Side-chain edits in a minibinder modelled against MobB

The target was a Bacillota protein containing a molybdopterin-guanine dinucleotide biosynthesis protein B (MobB) domain, and the sequence used may represent only one domain of it.

Target sequence: MATMKTLHVVGFKNSGKTTLVSRWISFLKERGFSVSAIKQHGHHGKHGSLKMPDENTDSMRFFQSGADMSIVSGGGAVQMMLNDTPDFERLKKLATIDQPDILLIEGFKEESGPKVVLVKNEADWDSLKQLQDIELVVGLKNKPISFPQIGSREEEQALNNWLWNWLGGDLS

Starting binder, 71 residues: MEEDYIEIIIFLKRKSDNKDVYISLVFYPDGTIEVMLVEEDGDDYLIYESVKSIEEAEELAKKILKIVKEN

This is the structural model for those sequences.
């Protein structure tokens, strides 16, 4: 019965997107919500350079109570997809295979769906105010605009309260 | 070439011990997809595979999900 919610957090570099998404993931998990996230990383991300569990990927660790997991990949044929960005709808479908209460999306500002827009200044806002589906603007220090706003990304309680109310205000 | 990459993170509770774990899928520009299962507190990941299609990645993620939720 519960309808999954999807929310984008968007803004230019250094607008605070990653910090807010991370804080909201923690806030939601502490309140018993199931959460998934999609992130789009730039070229300076550290991800590609660190994650191997040190070494031989052959020594995979399985759950203590689980069976071995073995995936037979396509094997002998070289199949190179000429890869371009995966379709965003396919990414969302994959991110939500566990049917989370909420999917948080960091970035993807040109895609449809509810958005929280983080801005550092009025120039950012001038560039972003034409986006579709804006639900909240953060960072204009309460200068008048025609959208709901929170004046600063430093207002952590106000941001958490906004999210709670946006989800329907039904936190236990 | 340093291009954007995309990460999907699915946060879960493992049924057997109620620990926080997550499935991570990382999509690289060359078409490679890494699929991982990780304990949030751990130093190592529990499962790692590298595949070449989103169909393979989805199949693997569903198998991992079943293991996490049933064991």
């Amino acid at each position: 019965m519960a309808t999954m919610k999807t929310l984008h957090v968007v803004g230019f570099k250094n607008s605070g997107k990653t910090t807010l998404v991370s804080r909201w993931i923690s806030f939601l998990k502490e309140r018993g919500f199931s959460v998934s996230a999609i992130k789009q990383h730039g070229h300076h991300g550290k991800h590609g350079s660190l994650k191997m569990p040190d070494e031989n990927t052959d020594s995979m660790r399985f759950f203590q109570s689980g069976a071995d997991m073995s995936i037979v990949s396509g094997g002998g044929a070289v199949q190179m997809m000429l890869n371009d960005t995966p379709d965003f709808e396919r990414l969302k479908k994959l991110a939500t295979i566990d049917q989370p209460d909420i999917l948080l999306i960091e970035g993807f500002k040109e895609e449809s769906g509810p958005k929280v827009v983080l801005v550092k200044n009025e120039a950012d806002w001038d560039s972003l105010k034409q986006l579709q589906d804006i639900e909240l603007v953060v960072g204009l220090k309460n200068k008048p605009i025609s959208f709901p706003q929170i004046g600063s990304r430093e207002e952590e309680q106000a941001l958490n309260n906004w999210l709670w109310n946006w989800l329907g205000g039904d936190l236990s | 070439m340093e291009e954007d990459y995309i990460e999907i993170i699915i946060f879960l509770k493992r049924k057997s011990d109620n620990k926080d774990v997550y499935i991570s899928l990382v999509f690289y520009p060359d078409g490679t997809i890494e699929v991982m299962l990780v304990e949030e507190d751990g130093d190592d990941y529990l499962i790692y595979e590298s595949v070449k299609s989103i169909e393979e990645a989805e199949e693997l993620a569903k198998k991992i999900l079943k293991i996490v939720k049933e064991n």

The target site comprised a strand running from Val35 to His41, the loop after it, helical Ile25 and Lys29, and a largely helical stretch from Pro86 to Asp98. All structures and binding outcomes described here were computed, not measured. Each candidate was made from, and compared with, the best design so far, called the baseline. Edited residues always belong to the binder, and their contact partners to the target.

The first candidate combined arginine 14 to phenylalanine, leucine 46 to isoleucine and leucine 60 to tyrosine. Leu46 had grazed target Phe63, and the other two had no lasting contacts. Computed binding went down sharply, and the edits were dropped. The binder could not be placed with confidence. The old contacts did not explain this, although bulky new rings might have disturbed the binder's own fold.

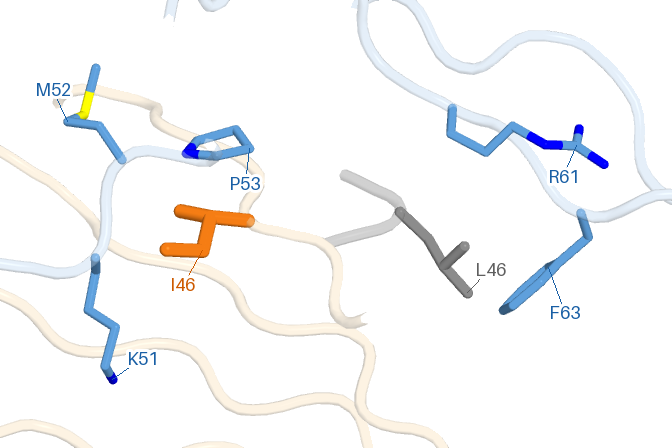
Leucine 46 to isoleucine is overlaid on the baseline pose near target Met52 and Phe63, with the old side chain gray, the new one orange and target residues blue. Each close-up shows one of several predicted models, with close polar atoms joined by dashes; the text goes by what most predictions agree on, which may be fewer bonds.

The next edits were glutamate 7 to alanine and isoleucine 8 to glycine, both in the binder's first strand. Glu7 had paired its backbone with target Lys39 and hydrogen-bonded to His41, while Ile8 had rested on Leu91, Leu94 and Ala95. The pair was computed to be highly unfavorable. No reliable pose emerged. Alanine cannot form a side-chain hydrogen bond, and glycine both removes hydrophobic packing and loosens a strand, so either could have been responsible.

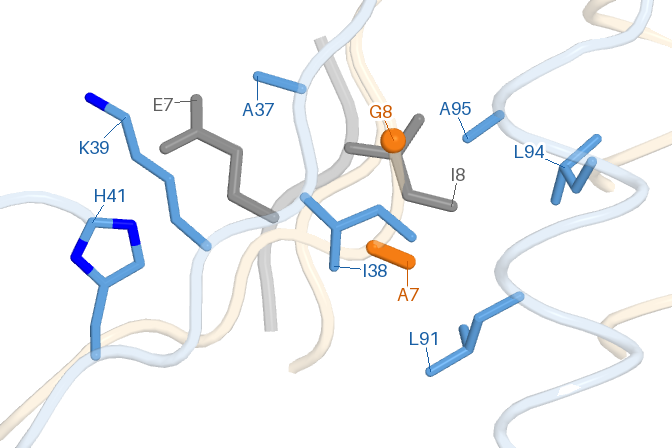
Glutamate 7 to alanine and isoleucine 8 to glycine are overlaid on the baseline pose beside target Lys39, His41, Leu91, Leu94 and Ala95.

In the binder's helix, isoleucine 54 to valine was paired with glutamate 55 to aspartate. Ile54 had lain against target Arg90 and Leu94, and Glu55 had formed a salt bridge with Arg90. The modelled interface improved, and this candidate became the baseline. In a shifted pose, Val54 met Pro86 and Arg90, Asp55 kept the salt bridge, and binder Leu25 left target Leu94. Shorter side chains of the same chemistry may have let the helix seat better, though neither edit was tested alone.

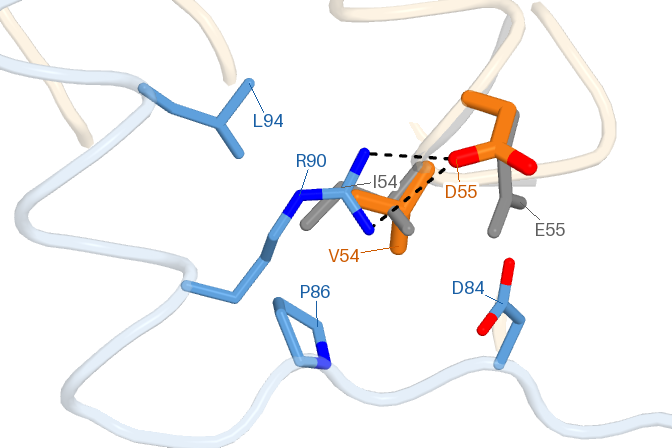
Isoleucine 54 to valine and glutamate 55 to aspartate are shown near target Pro86, Arg90 and Leu94, with the old binder overlaid on the new pose.

Isoleucine 8 to valine, serine 50 to arginine and leucine 65 to isoleucine followed. Ile8 had touched target Leu91, Leu94 and Ala95, Leu65 had touched Ile97 and Asp98, and Ser50 had no regular partner. The modelled interaction got stronger, so all three edits were carried forward. Val8 and Ile65 kept the same partners, and Arg50 found none. As the pose adjusted, binder Leu25 regained target Leu94 and binder Lys69 packed against Asp98, while binder Ile10 lost Ile97. A subtly better hydrophobic fit was plausible, but no single edit could be credited.

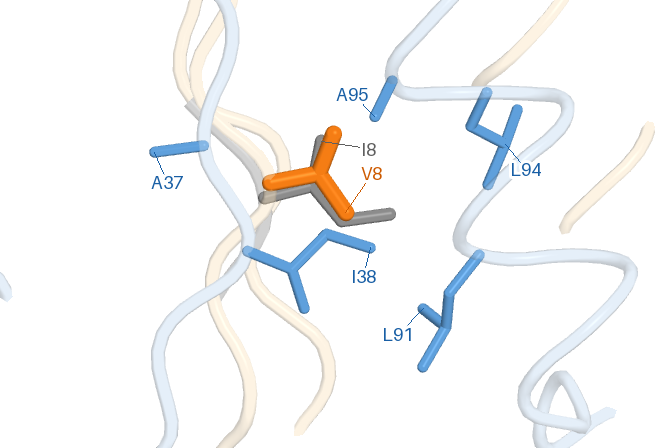
Isoleucine 8 to valine is shown among target Ala37, Ile38, Leu91, Leu94 and Ala95.

Another candidate carried isoleucine 6 to threonine and valine 26 to alanine. Ile6 had contacted target Leu91 and Phe108, whereas Val26 had no persistent contact. Computed binding was essentially unchanged, and the baseline stood. Thr6 held Leu91 but lost Phe108, and Ala26 brushed His47. Threonine keeps the branched shape that suits a strand, which may have been enough here.

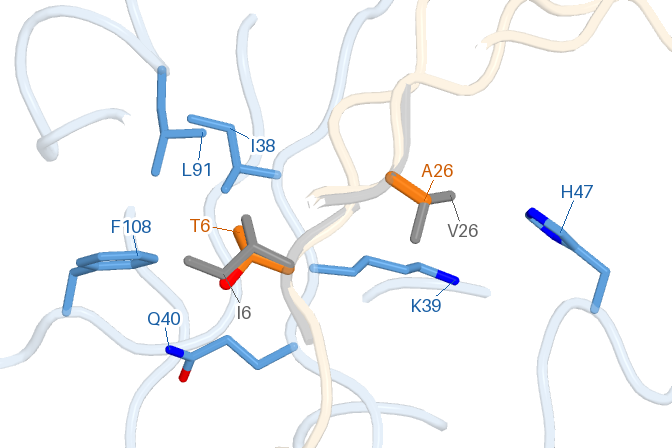
Isoleucine 6 to threonine and valine 26 to alanine are shown with target His47, Leu91 and Phe108, the old binder overlaid on the new pose.

Valine 8 to isoleucine was then combined with phenylalanine 11 to serine. Val8 had sat on target Leu91, Leu94 and Ala95. Phe11 had covered Ile25, Lys29 and Val35 and paired its backbone with Val35. The modelled interface deteriorated, and neither edit was kept. Ile8 retained its partners. Ser11 still touched Lys29 and hydrogen-bonded to the Val35 backbone, but no longer packed against Ile25 or Val35. With the pose displaced, binder Asp20 reached target Lys29 and binder Ile6 lost Phe108. Removing the ring from a hydrophobic patch was the likeliest cause, although undoing the earlier edit at position 8 may have contributed.

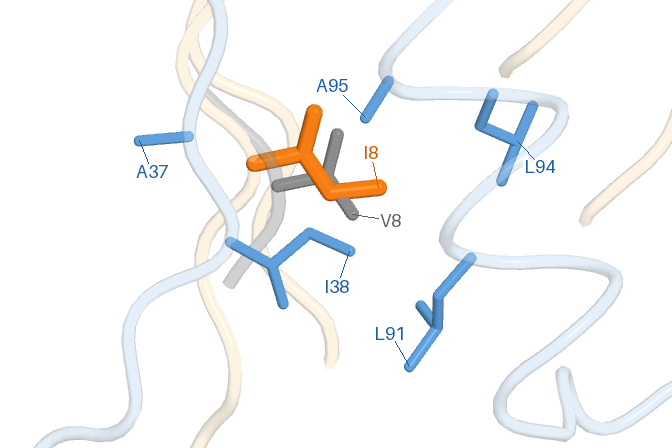
Valine 8 to isoleucine is shown beside target Leu91, Leu94 and Ala95.

Isoleucine 6 to threonine returned, now with methionine 1 to serine and aspartate 30 to asparagine. Only Ile6 had steady partners, target Leu91 and Phe108. The modelled interaction was about as strong as before, leaving the baseline in place. The pose moved, Thr6 again kept only Leu91, and both edited loop residues stayed unengaged. The Phe108 contact thus appeared dispensable.

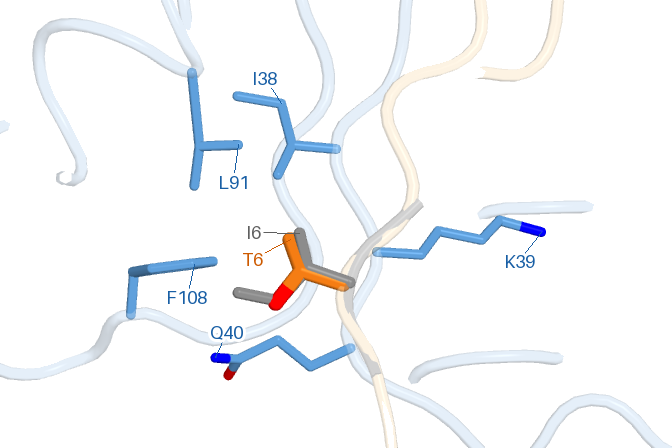
Isoleucine 6 to threonine is shown near target Leu91 and Phe108, with the old binder overlaid on the new pose.

Tyrosine 28 to alanine and lysine 62 to glutamate altered residues that had leaned on target Lys46 and Ile97, respectively. The pair was computed to be neutral and was not adopted. In the shifted pose Ala28 had no steady partner, while Glu62 still met Ile97. That contact probably relied on the side chain's carbon stem, which would explain why reversing the charge was tolerated.

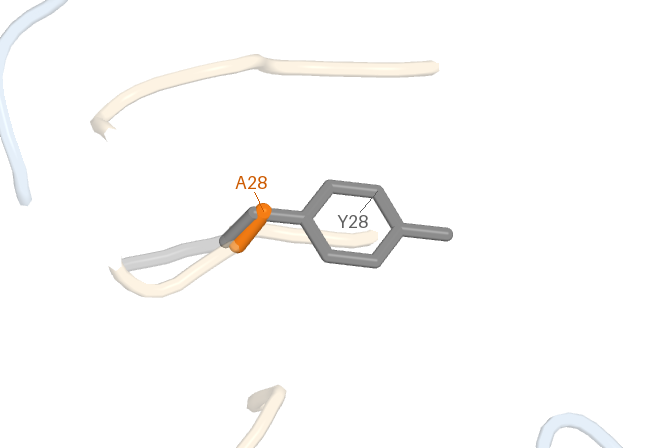
Tyrosine 28 to alanine is shown with the old binder overlaid on the new pose and no target residue close enough to draw.

The following candidate joined leucine 25 to methionine with lysine 62 to glutamine. Binder Leu25 had touched target Leu94, and Lys62 had touched Ile97. Computed binding held level, as did the baseline. Both new side chains kept those partners, and a change of pose brought binder Val54 onto Leu94 and took binder Leu12 off Asp98. Methionine and glutamine apparently supplied comparable nonpolar surface.

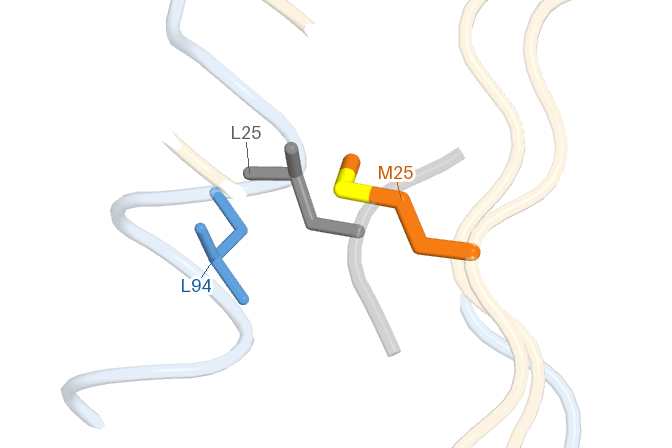
Leucine 25 to methionine is shown against target Leu94.

Valine 8 to proline came with proline 29 to phenylalanine. Val8 had faced target Leu91, Leu94 and Ala95, while binder Pro29 lay in a loop without stable contacts. The modelled interaction got much weaker, and the candidate was discarded. No dependable pose was found. Proline lacks a backbone amide hydrogen and fits strands poorly, so it probably distorted the strand that paired with the target, though the loop edit could also have mattered.

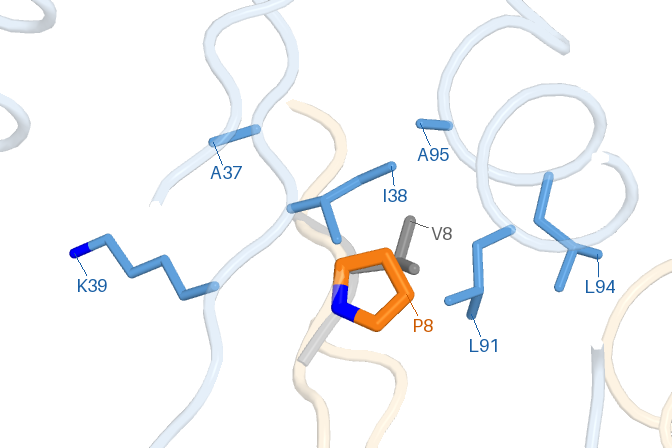
Valine 8 to proline is overlaid on the baseline pose near target Ala37, Lys39, Leu91, Leu94 and Ala95.

Aspartate 4 to histidine was tested with glutamate 7 to tyrosine. Asp4 had skimmed target His41, Gly42 and His43, and Glu7 had hydrogen-bonded to His41 and the Lys39 backbone. Computed binding went down steeply, and the baseline was retained. His4 only grazed Gln40. Tyr7 kept the backbone pairing and lay on Gly42, but lacked the bond to His41. The pose shifted: binder Val54 gained Leu94, binder Tyr5 lost its packing on His41, and binder Glu58 lost a salt bridge with Lys93. A ring seemed a poor substitute for a carboxylate beside His41.

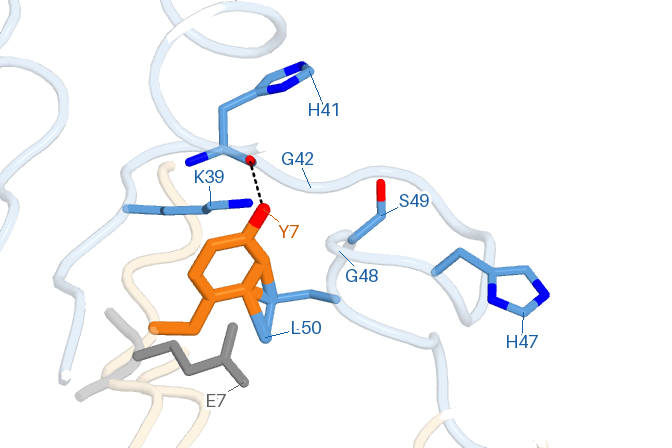
Glutamate 7 to tyrosine is shown beside target Lys39, His41 and Gly42.

Glutamate 7 to tyrosine was also tried with tyrosine 5 to threonine and isoleucine 10 to tyrosine. Alongside Glu7's bonds to target Lys39 and His41, Tyr5 had packed and backbone-paired with His41, and Ile10 had touched Ala95. The modelled interface deteriorated greatly, and these edits were dropped. Thr5 kept only its backbone bond. Tyr7 remained paired with Lys39 and packed on it and Gly42, again without bonding to His41. Tyr10 spread over Leu94, Ala95 and Ile97 and hydrogen-bonded to the Leu94 backbone, but the pose moved and binder Glu58 again lost Lys93. The added packing presumably could not offset the losses around His41, or itself crowded the target helix.

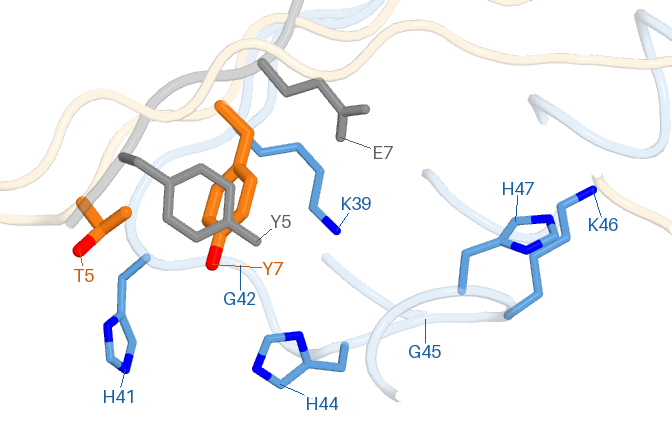
Glutamate 7 to tyrosine and tyrosine 5 to threonine are shown near target Lys39, His41 and Gly42.

Aspartate 30 to tryptophan and tyrosine 48 to arginine were made together. Asp30 had no lasting partner, and Tyr48 had rested on target Pro53. The modelled interaction barely changed, so the baseline stayed. In an altered pose, Trp30 packed against Met52 and Phe63, while Arg48 merely brushed His47. A gain and a loss may have cancelled, or neither contact mattered much.

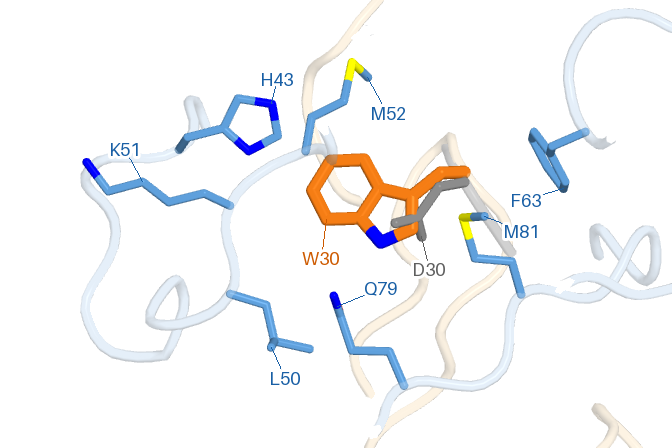
Aspartate 30 to tryptophan is shown near target Met52 and Phe63, with the old binder overlaid on the new pose.

A related candidate combined tyrosine 48 to arginine with proline 29 to glycine and glutamate 34 to leucine. Tyr48 had contacted target Pro53, Glu34 had grazed Met52, and Pro29 had no steady contact. The set was computed to be neither favorable nor unfavorable and was left aside. The pose shifted, with Leu34 settling on Leu50, Arg48 just reaching it and Gly29 skimming Thr85. This target loop seemed to accept varied partners without rewarding them.

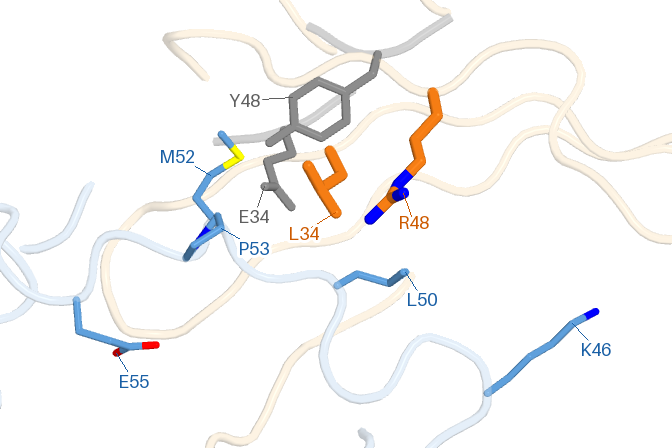
Tyrosine 48 to arginine and glutamate 34 to leucine are shown near target Leu50, Met52 and Pro53.

Tyrosine 28 to aspartate was paired with aspartate 43 to tryptophan. Tyr28 had lain against target Lys46, and Asp43 had no regular partner. Computed binding stayed about the same, and the baseline was kept. The pose moved, and neither new residue engaged the target steadily. As with alanine at position 28, the Lys46 contact appeared expendable.

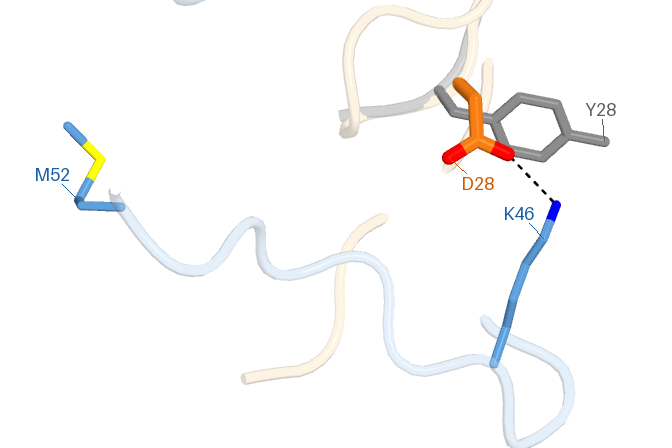
Tyrosine 28 to aspartate is shown near target Lys46 and Met52.

The best design overall carried isoleucine 8 to valine, serine 50 to arginine, isoleucine 54 to valine, glutamate 55 to aspartate and leucine 65 to isoleucine. Its modelled interaction was much stronger than that of the starting binder, and its interface was predicted with confidence.

Final binder: MEEDYIEVIIFLKRKSDNKDVYISLVFYPDGTIEVMLVEEDGDDYLIYERVKSVDEAEELAKKIIKIVKEN

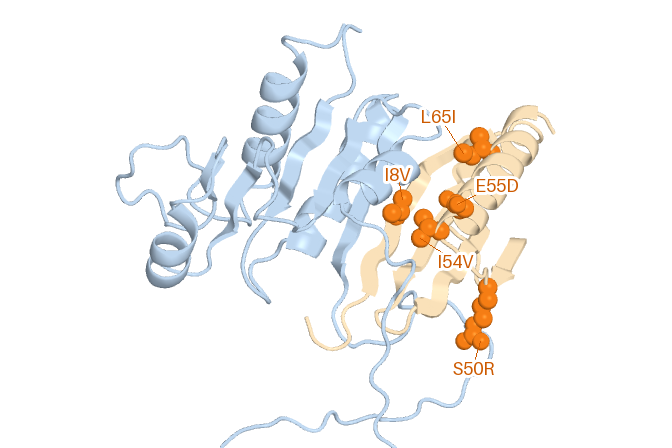
The whole final complex is shown with the target pale blue, the binder pale orange and side chains differing from the start as orange spheres.

The predictions favored a binder whose first strand paired, through positions 5, 7, 9 and 11, with target His41, Lys39, Ala37 and Val35. Along that strand they favored Tyr5 and the hydrogen-bonding Glu7 at His41, a compact branched hydrophobic residue at position 8 against Leu91, Leu94 and Ala95, and Phe11 over Ile25 and Val35. In the binder's helix, the preferred combination placed Val54 and Asp55 at target Arg90, Glu58 between Arg90 and Lys93, and Ile65 and Lys69 by Ile97 and Asp98. Binder positions 6, 28, 48 and 62 tolerated the replacements tried, and new packing on target Leu50 or Met52 brought no net predicted gain. The predictions argued against glycine or proline at position 8, alanine or tyrosine at position 7, serine at position 11, and the combined edits at positions 14, 46 and 60. Because edits always came in groups, each of these assignments remained an inference.